Substitutions in a nanobody against a putative pterin-4-alpha-carbinolamine dehydratase

The target was a putative pterin-4-alpha-carbinolamine dehydratase from Pseudomonadota.

Target sequence: MIHKLTSEERKTRLEGLPHWTAVPGRDAIQRSLRFADFNEAFGFMTRIAIKAQEMNHHPEWFNVYNRVDITLSTHDAHGLTERDILLAQFIDHVCAHTQPAA

Starting nanobody: QVQLVETGGGLVQPGGSLRLSCTASGFTFSDYPMNWVRQAPGKGLEWLSSISPNGGTTLYADSVKGRFTISRDNAKNTLYLQMNSLQPDDTAVYFCAKVDFIGSSTFKIYWGQGTQVTVSS

Co-folded model of the target and the binder:
Amino acid sequence: MIHKLTSEERKTRLEGLPHWTAVPGRDAIQRSLRFADFNEAFGFMTRIAIKAQEMNHHPEWFNVYNRVDITLSTHDAHGLTERDILLAQFIDHVCAHTQPAA
Amino acid sequence: QVQLVETGGGLVQPGGSLRLSCTASGFTFSDYPMNWVRQAPGKGLEWLSSISPNGGTTLYADSVKGRFTISRDNAKNTLYLQMNSLQPDDTAVYFCAKVDFIGSSTFKIYWGQGTQVTVSS
């Protein structure tokens, strides 16, 4: 059974995710990224897709050319869970080592 | 149907080199970016490199930058990975991969059976 974060757990865990913002009206977080070109955006998405498949936990995302918008939430829990936090942390580590354009 | 076949693996000594090949069929190879991924014994999948459809743009994981080179020959439907300065930590099954992003949260990953690379003295 997947556990939805309590309000206090959410507040604490999101302090470690300063690049992520709350989605209005949803228990979800989002981050928007821009890369130098489509190949860099596609490579990033590929790297995240491989991790997501390993976790059996998939992001909601949108890609146009060099832009990738990512939203994380756990549908079965109707909100944020530990899986969302772990995937957000992985995404942040990938971004720190690739330094996408903000 | 998408088919990917990796070849060129083998046993090499530390510091050695190998060139892997991936023959693609069942899709228009030149229309798609391609990837190399590896899986070391008992570990998860590690993305290594991507190349754009025309070969003009390449990306590498930090763990292989400067040692590995991805390339493609679109006339032969073949993807390549030149691996230099191999070390024991590079021991893995190597896969080429095609990743299709189908919807906002849907993707499909195609890979072959892989080719074993073993680096040991």

All structures and binding effects described here were computed, and none was measured.

The first trial changed the nanobody's threonine 58 to leucine in CDR2, and predicted binding stayed about the same. Neither side chain made steady contact with the target. The starting design was kept.

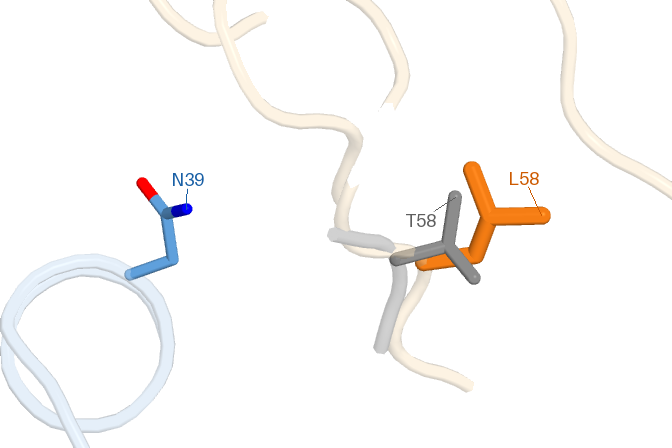
Threonine 58 to leucine beside Asn39, with the old side chain gray, the new one orange and target residues blue. Here and below, any dashes link polar atoms that lie close in one sampled model; only those that persist from model to model count as bonds in the text.

Trial 2 changed glycine 103 to threonine and serine 105 to phenylalanine in CDR3. The score hardly moved, and neither was kept. Position 103 still only grazed the target's Trp61, while Phe105 replaced several glancing contacts with packing against target Glu60.

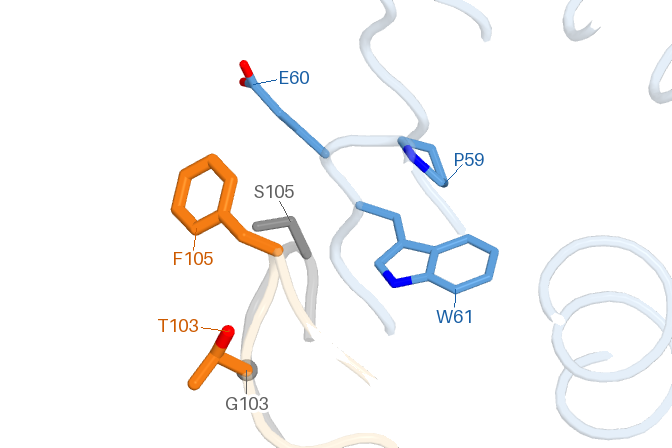
Serine 105 to phenylalanine and glycine 103 to threonine, with target Pro59, Glu60 and Trp61.

In trial 3, phenylalanine 101 to leucine and isoleucine 109 to valine, both in CDR3, were predicted to impair binding. Phe101 had covered the target's Phe42, Met45, Ala49 and Trp61, and Ile109 its Ile50 and Gln53. Smaller side chains may have filled this largely hydrophobic surface less well, but the variant could not be placed reliably.

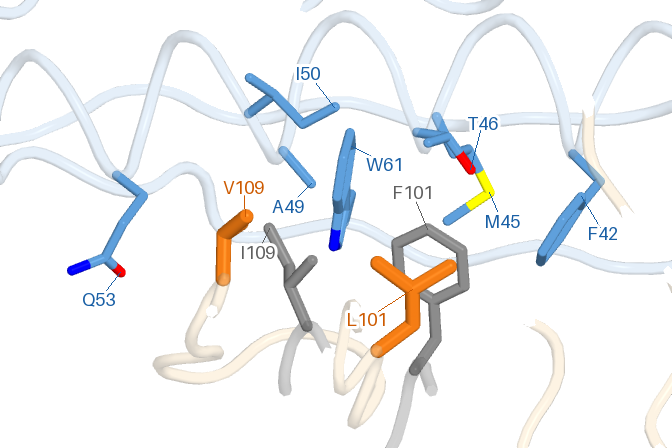
Phenylalanine 101 to leucine and isoleucine 109 to valine, with target Phe42, Met45, Ile50 and Trp61.

Trial 4 combined proline 33 to phenylalanine in CDR1 with phenylalanine 107 to tryptophan in CDR3. The modelled interface improved greatly. Phe33 kept proline's contact with target Phe42 and added Asn39. Trp107 retained the target's Ala49, Ala52, His58 and Trp61, reached Pro59 and hydrogen-bonded to Gln53, although nanobody Leu59 left target Glu40. The larger rings probably covered more surface, but their contributions could not be separated. Both were carried forward.

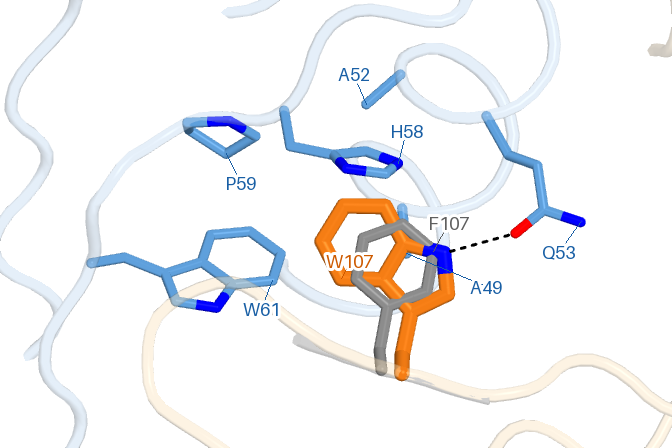
Phenylalanine 107 to tryptophan, with target Ala49, Gln53, His58, Pro59 and Trp61.

With tryptophan 107 to isoleucine, trial 5 was predicted to bind worse than the best design so far. Isoleucine lost the target's Ala52 and Pro59 and the bond to Gln53, and nanobody Ser104 lost a bond to target Trp61. This site appeared to prefer a broad ring to a short, branched chain.

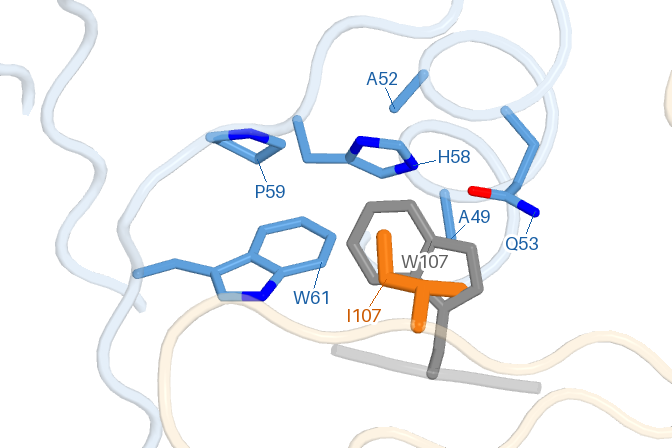
Tryptophan 107 to isoleucine, with target Ala52, Gln53, His58 and Pro59.

Trial 6, serine 52 to lysine in CDR2, was far inferior by the score. Serine had only brushed the target's Asn39. Lysine pressed against it, and nanobody Thr57 lost its hydrogen bond to that residue, suggesting that the long, charged chain disturbed a useful polar contact.

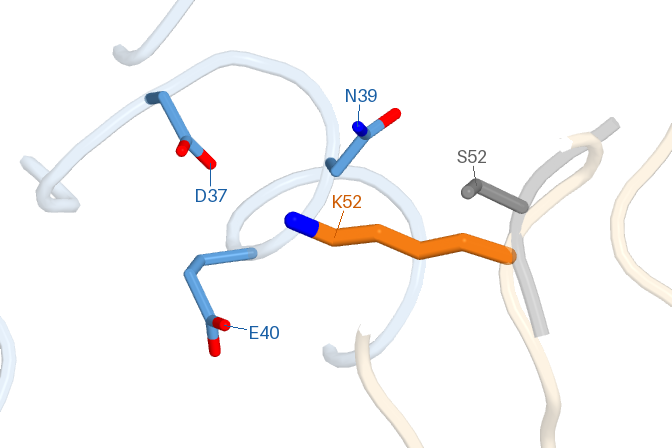
Serine 52 to lysine, with target Asp37, Asn39 and Glu40.

Trial 7 changed phenylalanine 33 to leucine and tryptophan 107 to phenylalanine, and the modelled interface deteriorated sharply. Leu33 held target Phe42 but not Asn39, while Phe107 gave up target Pro59 and the Gln53 bond. The contacts these positions had gained in trial 4 were undone.

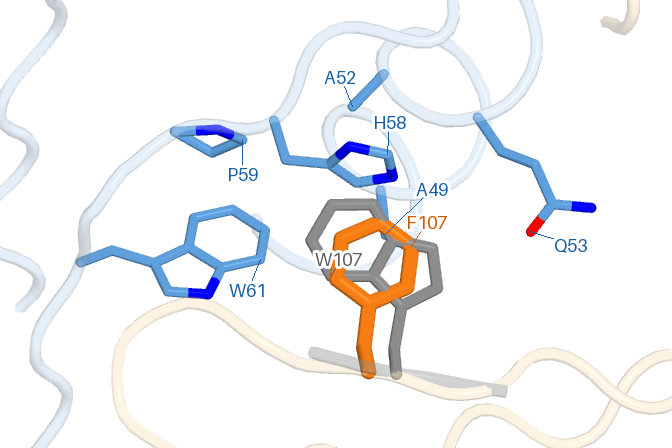
Tryptophan 107 to phenylalanine, with target Gln53, His58, Pro59 and Trp61.

In trial 8, serine 50 to leucine in CDR2 and phenylalanine 101 to serine were predicted to impair binding severely. Leu50 reached target Gly43, but Ser101 left the hydrophobic patch around target Phe42 and Met45, and nanobody Ser104 and Trp107 lost hydrogen bonds. Uncovering that patch was a plausible cause, though leucine's bulk may also have mattered.

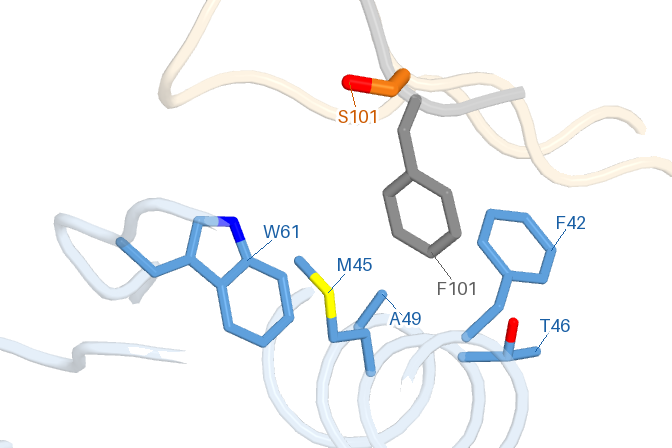
Phenylalanine 101 to serine, with target Phe42, Met45, Thr46, Ala49 and Trp61.

Trial 9, serine 52 to proline with glycine 103 to proline, scored about level and was not kept. Pro52 rested against target Asn39 while nanobody Thr57 lost its hold there. Ser105 took over from Ser104 in bonding to the backbone of target Trp61, so gains and losses may have cancelled.

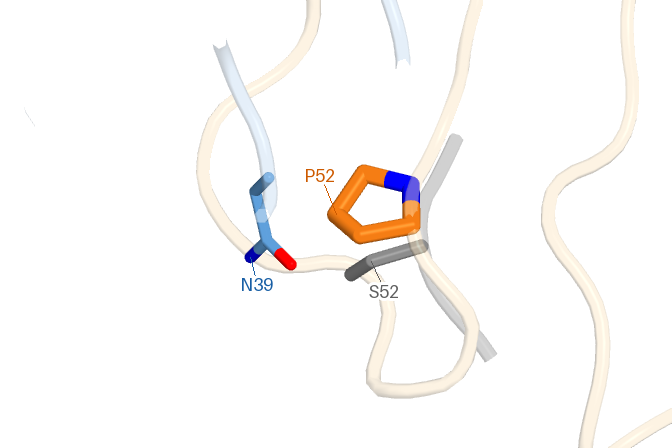
Serine 52 to proline, with target Asn39.

Trial 10 paired phenylalanine 33 to tryptophan with serine 105 to phenylalanine and was predicted to bind much worse. Trp33 added target Gly43, and Phe105 traded a bond to the backbone of target Pro59 for packing against Glu60. Hydrogen bonds to the target's Trp61 and Gln53 also disappeared, and the extra packing apparently could not compensate.

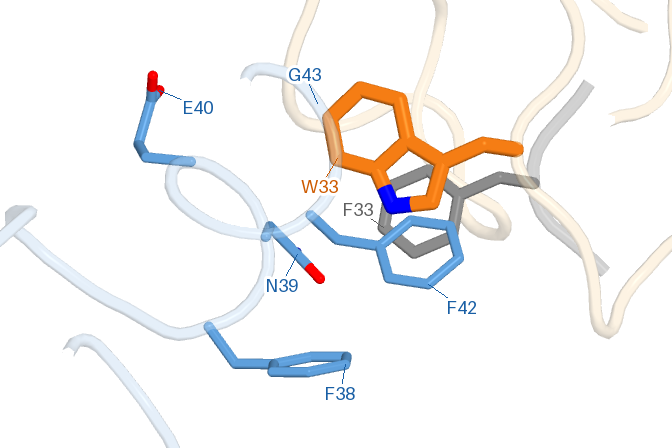
Phenylalanine 33 to tryptophan, with target Phe38, Asn39, Phe42 and Gly43.

Serine 52 to glutamine and serine 105 to arginine made trial 11 far inferior by the score. Gln52 hydrogen-bonded to target Asn39, and Arg105 exchanged the bond to target Pro59 for a salt bridge with Glu60. These favorable-looking contacts did not explain the result.

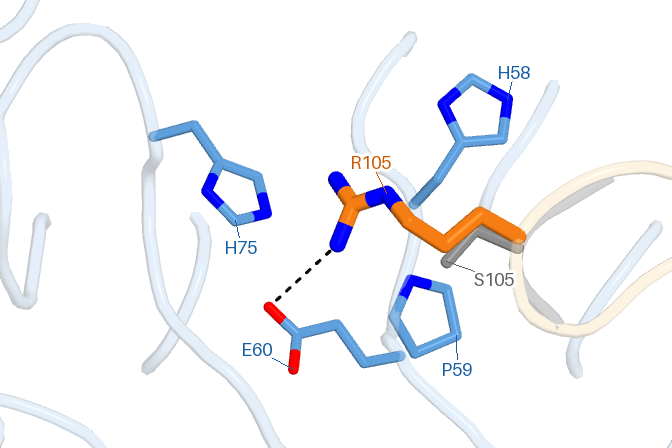
Serine 105 to arginine, with target His58, Pro59, Glu60 and His75.

Trial 12 changed phenylalanine 101 to isoleucine and tryptophan 107 to phenylalanine, leaving predicted binding essentially unchanged. Ile101 still covered the target's Phe42, Met45 and Trp61, Phe107 lay against its Gln53, and the Gly103 backbone gained a bond to target Trp61. The patch seemed to accept a nonaromatic hydrophobic partner. Neither substitution was kept.

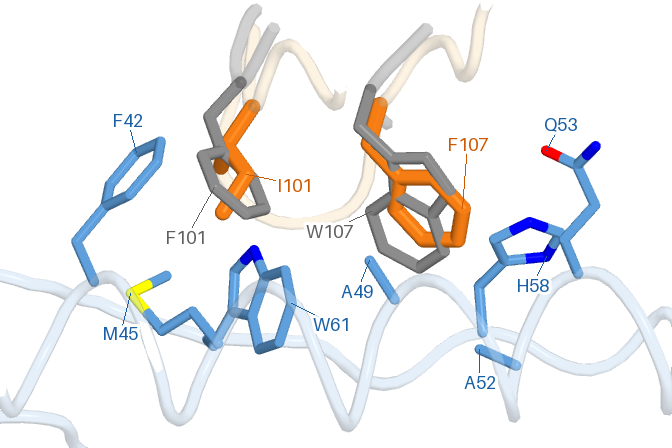
Tryptophan 107 to phenylalanine and phenylalanine 101 to isoleucine, with target Phe42, Met45, Gln53 and Trp61.

In trial 13, isoleucine 102 to proline in CDR3 and tryptophan 107 to phenylalanine made little difference to the score and were set aside. Position 102 had no lasting target contact before or after, and Phe107 met the target's Ala49, Ala52, Gln53 and His58. With Phe107 tolerated again, Leu33 became the likelier cause of the loss in trial 7.

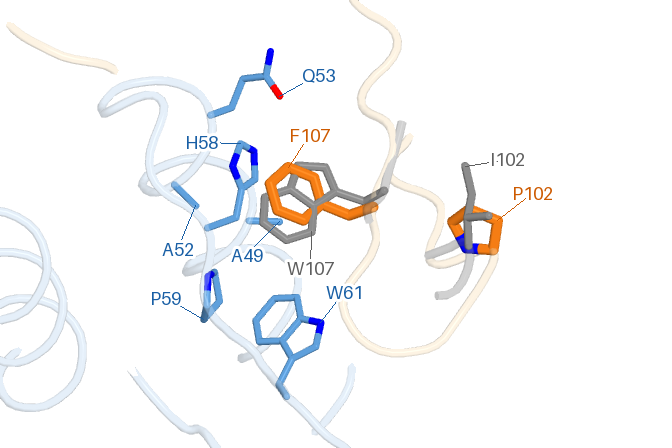
Tryptophan 107 to phenylalanine and isoleucine 102 to proline, with target Ala49, Ala52, Gln53 and His58.

Trial 14, serine 52 to asparagine, was predicted to improve binding and was carried forward. Asn52 packed against the target's Asn39 and hydrogen-bonded to it, while nanobody Thr57 kept its own bond. Amides can both donate and accept hydrogen bonds, which probably suited this pairing. Glutamine had made similar contacts in trial 11, so its extra length or the accompanying arginine may have caused that loss.

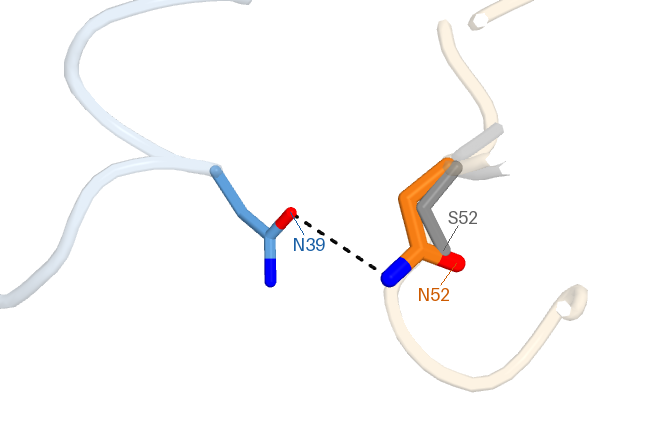
Serine 52 to asparagine, with target Asn39.

Trial 15 changed phenylalanine 101 to asparagine and isoleucine 102 to proline. The modelled interface improved, and both joined the best design so far. Asn101 made no steady contact, but Pro102 took over the target's Phe42, Met45 and Trp61. Gly103 formed a backbone-to-backbone bond with target Asn63, Ile109 reached target Ala49, and framework Trp111 met target Ile50. In exchange, nanobody Asp62 left target His97, and Ser104 lost its bond to the backbone of target Trp61. Pro102 had not engaged beside Phe101 in trial 13, so removing the ring probably let the loop shift.

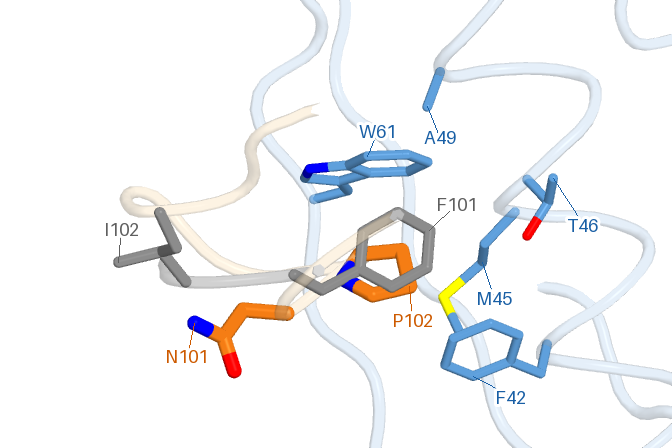
Phenylalanine 101 to asparagine and isoleucine 102 to proline, with target Phe42, Met45 and Trp61.

With glycine 103 to alanine, trial 16 was predicted to bind far worse. The backbone bond to target Asn63 vanished, and nanobody Ser104 and Trp107 lost contacts with target Trp61, despite some gains elsewhere. Threonine and proline had been tolerated here in earlier pairs, so glycine's small size and flexibility seemed to matter once the loop had rearranged.

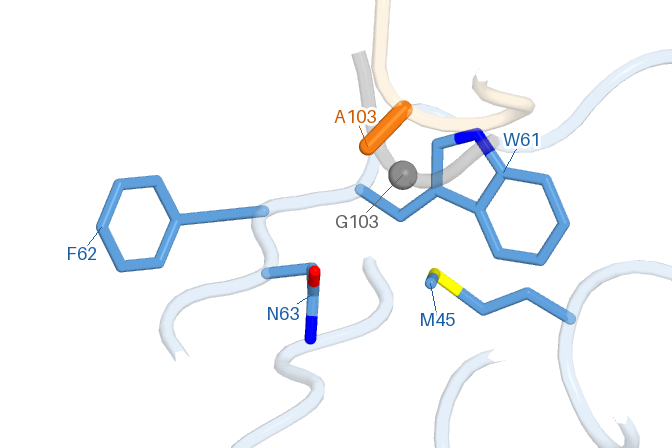
Glycine 103 to alanine, with target Met45, Trp61, Phe62 and Asn63.

Trial 17, proline 102 to methionine with serine 104 to tyrosine, was greatly inferior by the score. Pro102 had covered the hydrophobic patch, and the Ser104 backbone had bonded to target Trp61. Lost rigidity or added bulk may have upset the loop, but no dependable binding arrangement emerged to show how.

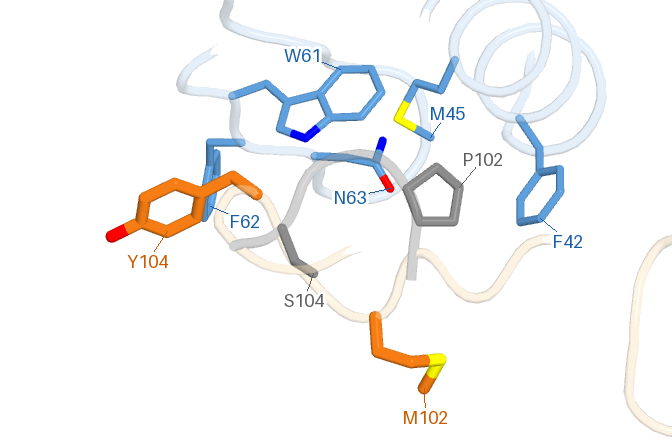
Proline 102 to methionine and serine 104 to tyrosine, overlaid on the earlier design's pose, with target Phe42, Met45, Trp61 and Asn63.

The best design overall came from trial 15 and was predicted to bind far better than the start, with a confidently modelled interface. Its new residues were Phe33, Asn52, Asn101, Pro102 and Trp107.

Final nanobody: QVQLVETGGGLVQPGGSLRLSCTASGFTFSDYFMNWVRQAPGKGLEWLSSINPNGGTTLYADSVKGRFTISRDNAKNTLYLQMNSLQPDDTAVYFCAKVDNPGSSTWKIYWGQGTQVTVSS

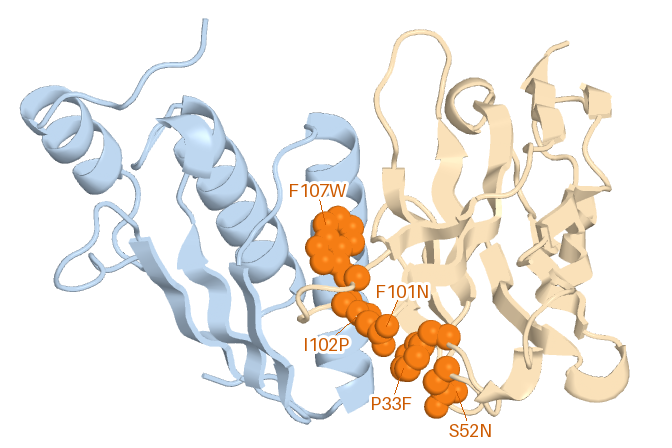
The whole final complex, with the target pale blue, the nanobody pale orange and side chains that differ from the start as orange spheres.

The predictions favored hydrophobic cover over the target's Phe42, Met45 and Trp61, best supplied by nanobody Pro102 between Asn101 and Gly103, whose backbone bonded to target Asn63. They favored an aromatic ring at nanobody position 107 against the target's Ala49, Ala52 and His58. Around target Asn39, the best combination was nanobody Phe33, the short amide of Asn52 and a hydrogen bond from Thr57. The nanobody's hydrophobic Leu45, Trp47, Ile109 and Trp111 completed the interface around target Ile50.

The predictions disfavored lysine at nanobody position 52, isoleucine at 107 and alanine at 103 in the rearranged loop. Paired substitutions also argued, less directly, against leaving the hydrophobic patch bare, replacing Phe33 with leucine or tryptophan, and adding bulk at 104 or 105 in the improved designs.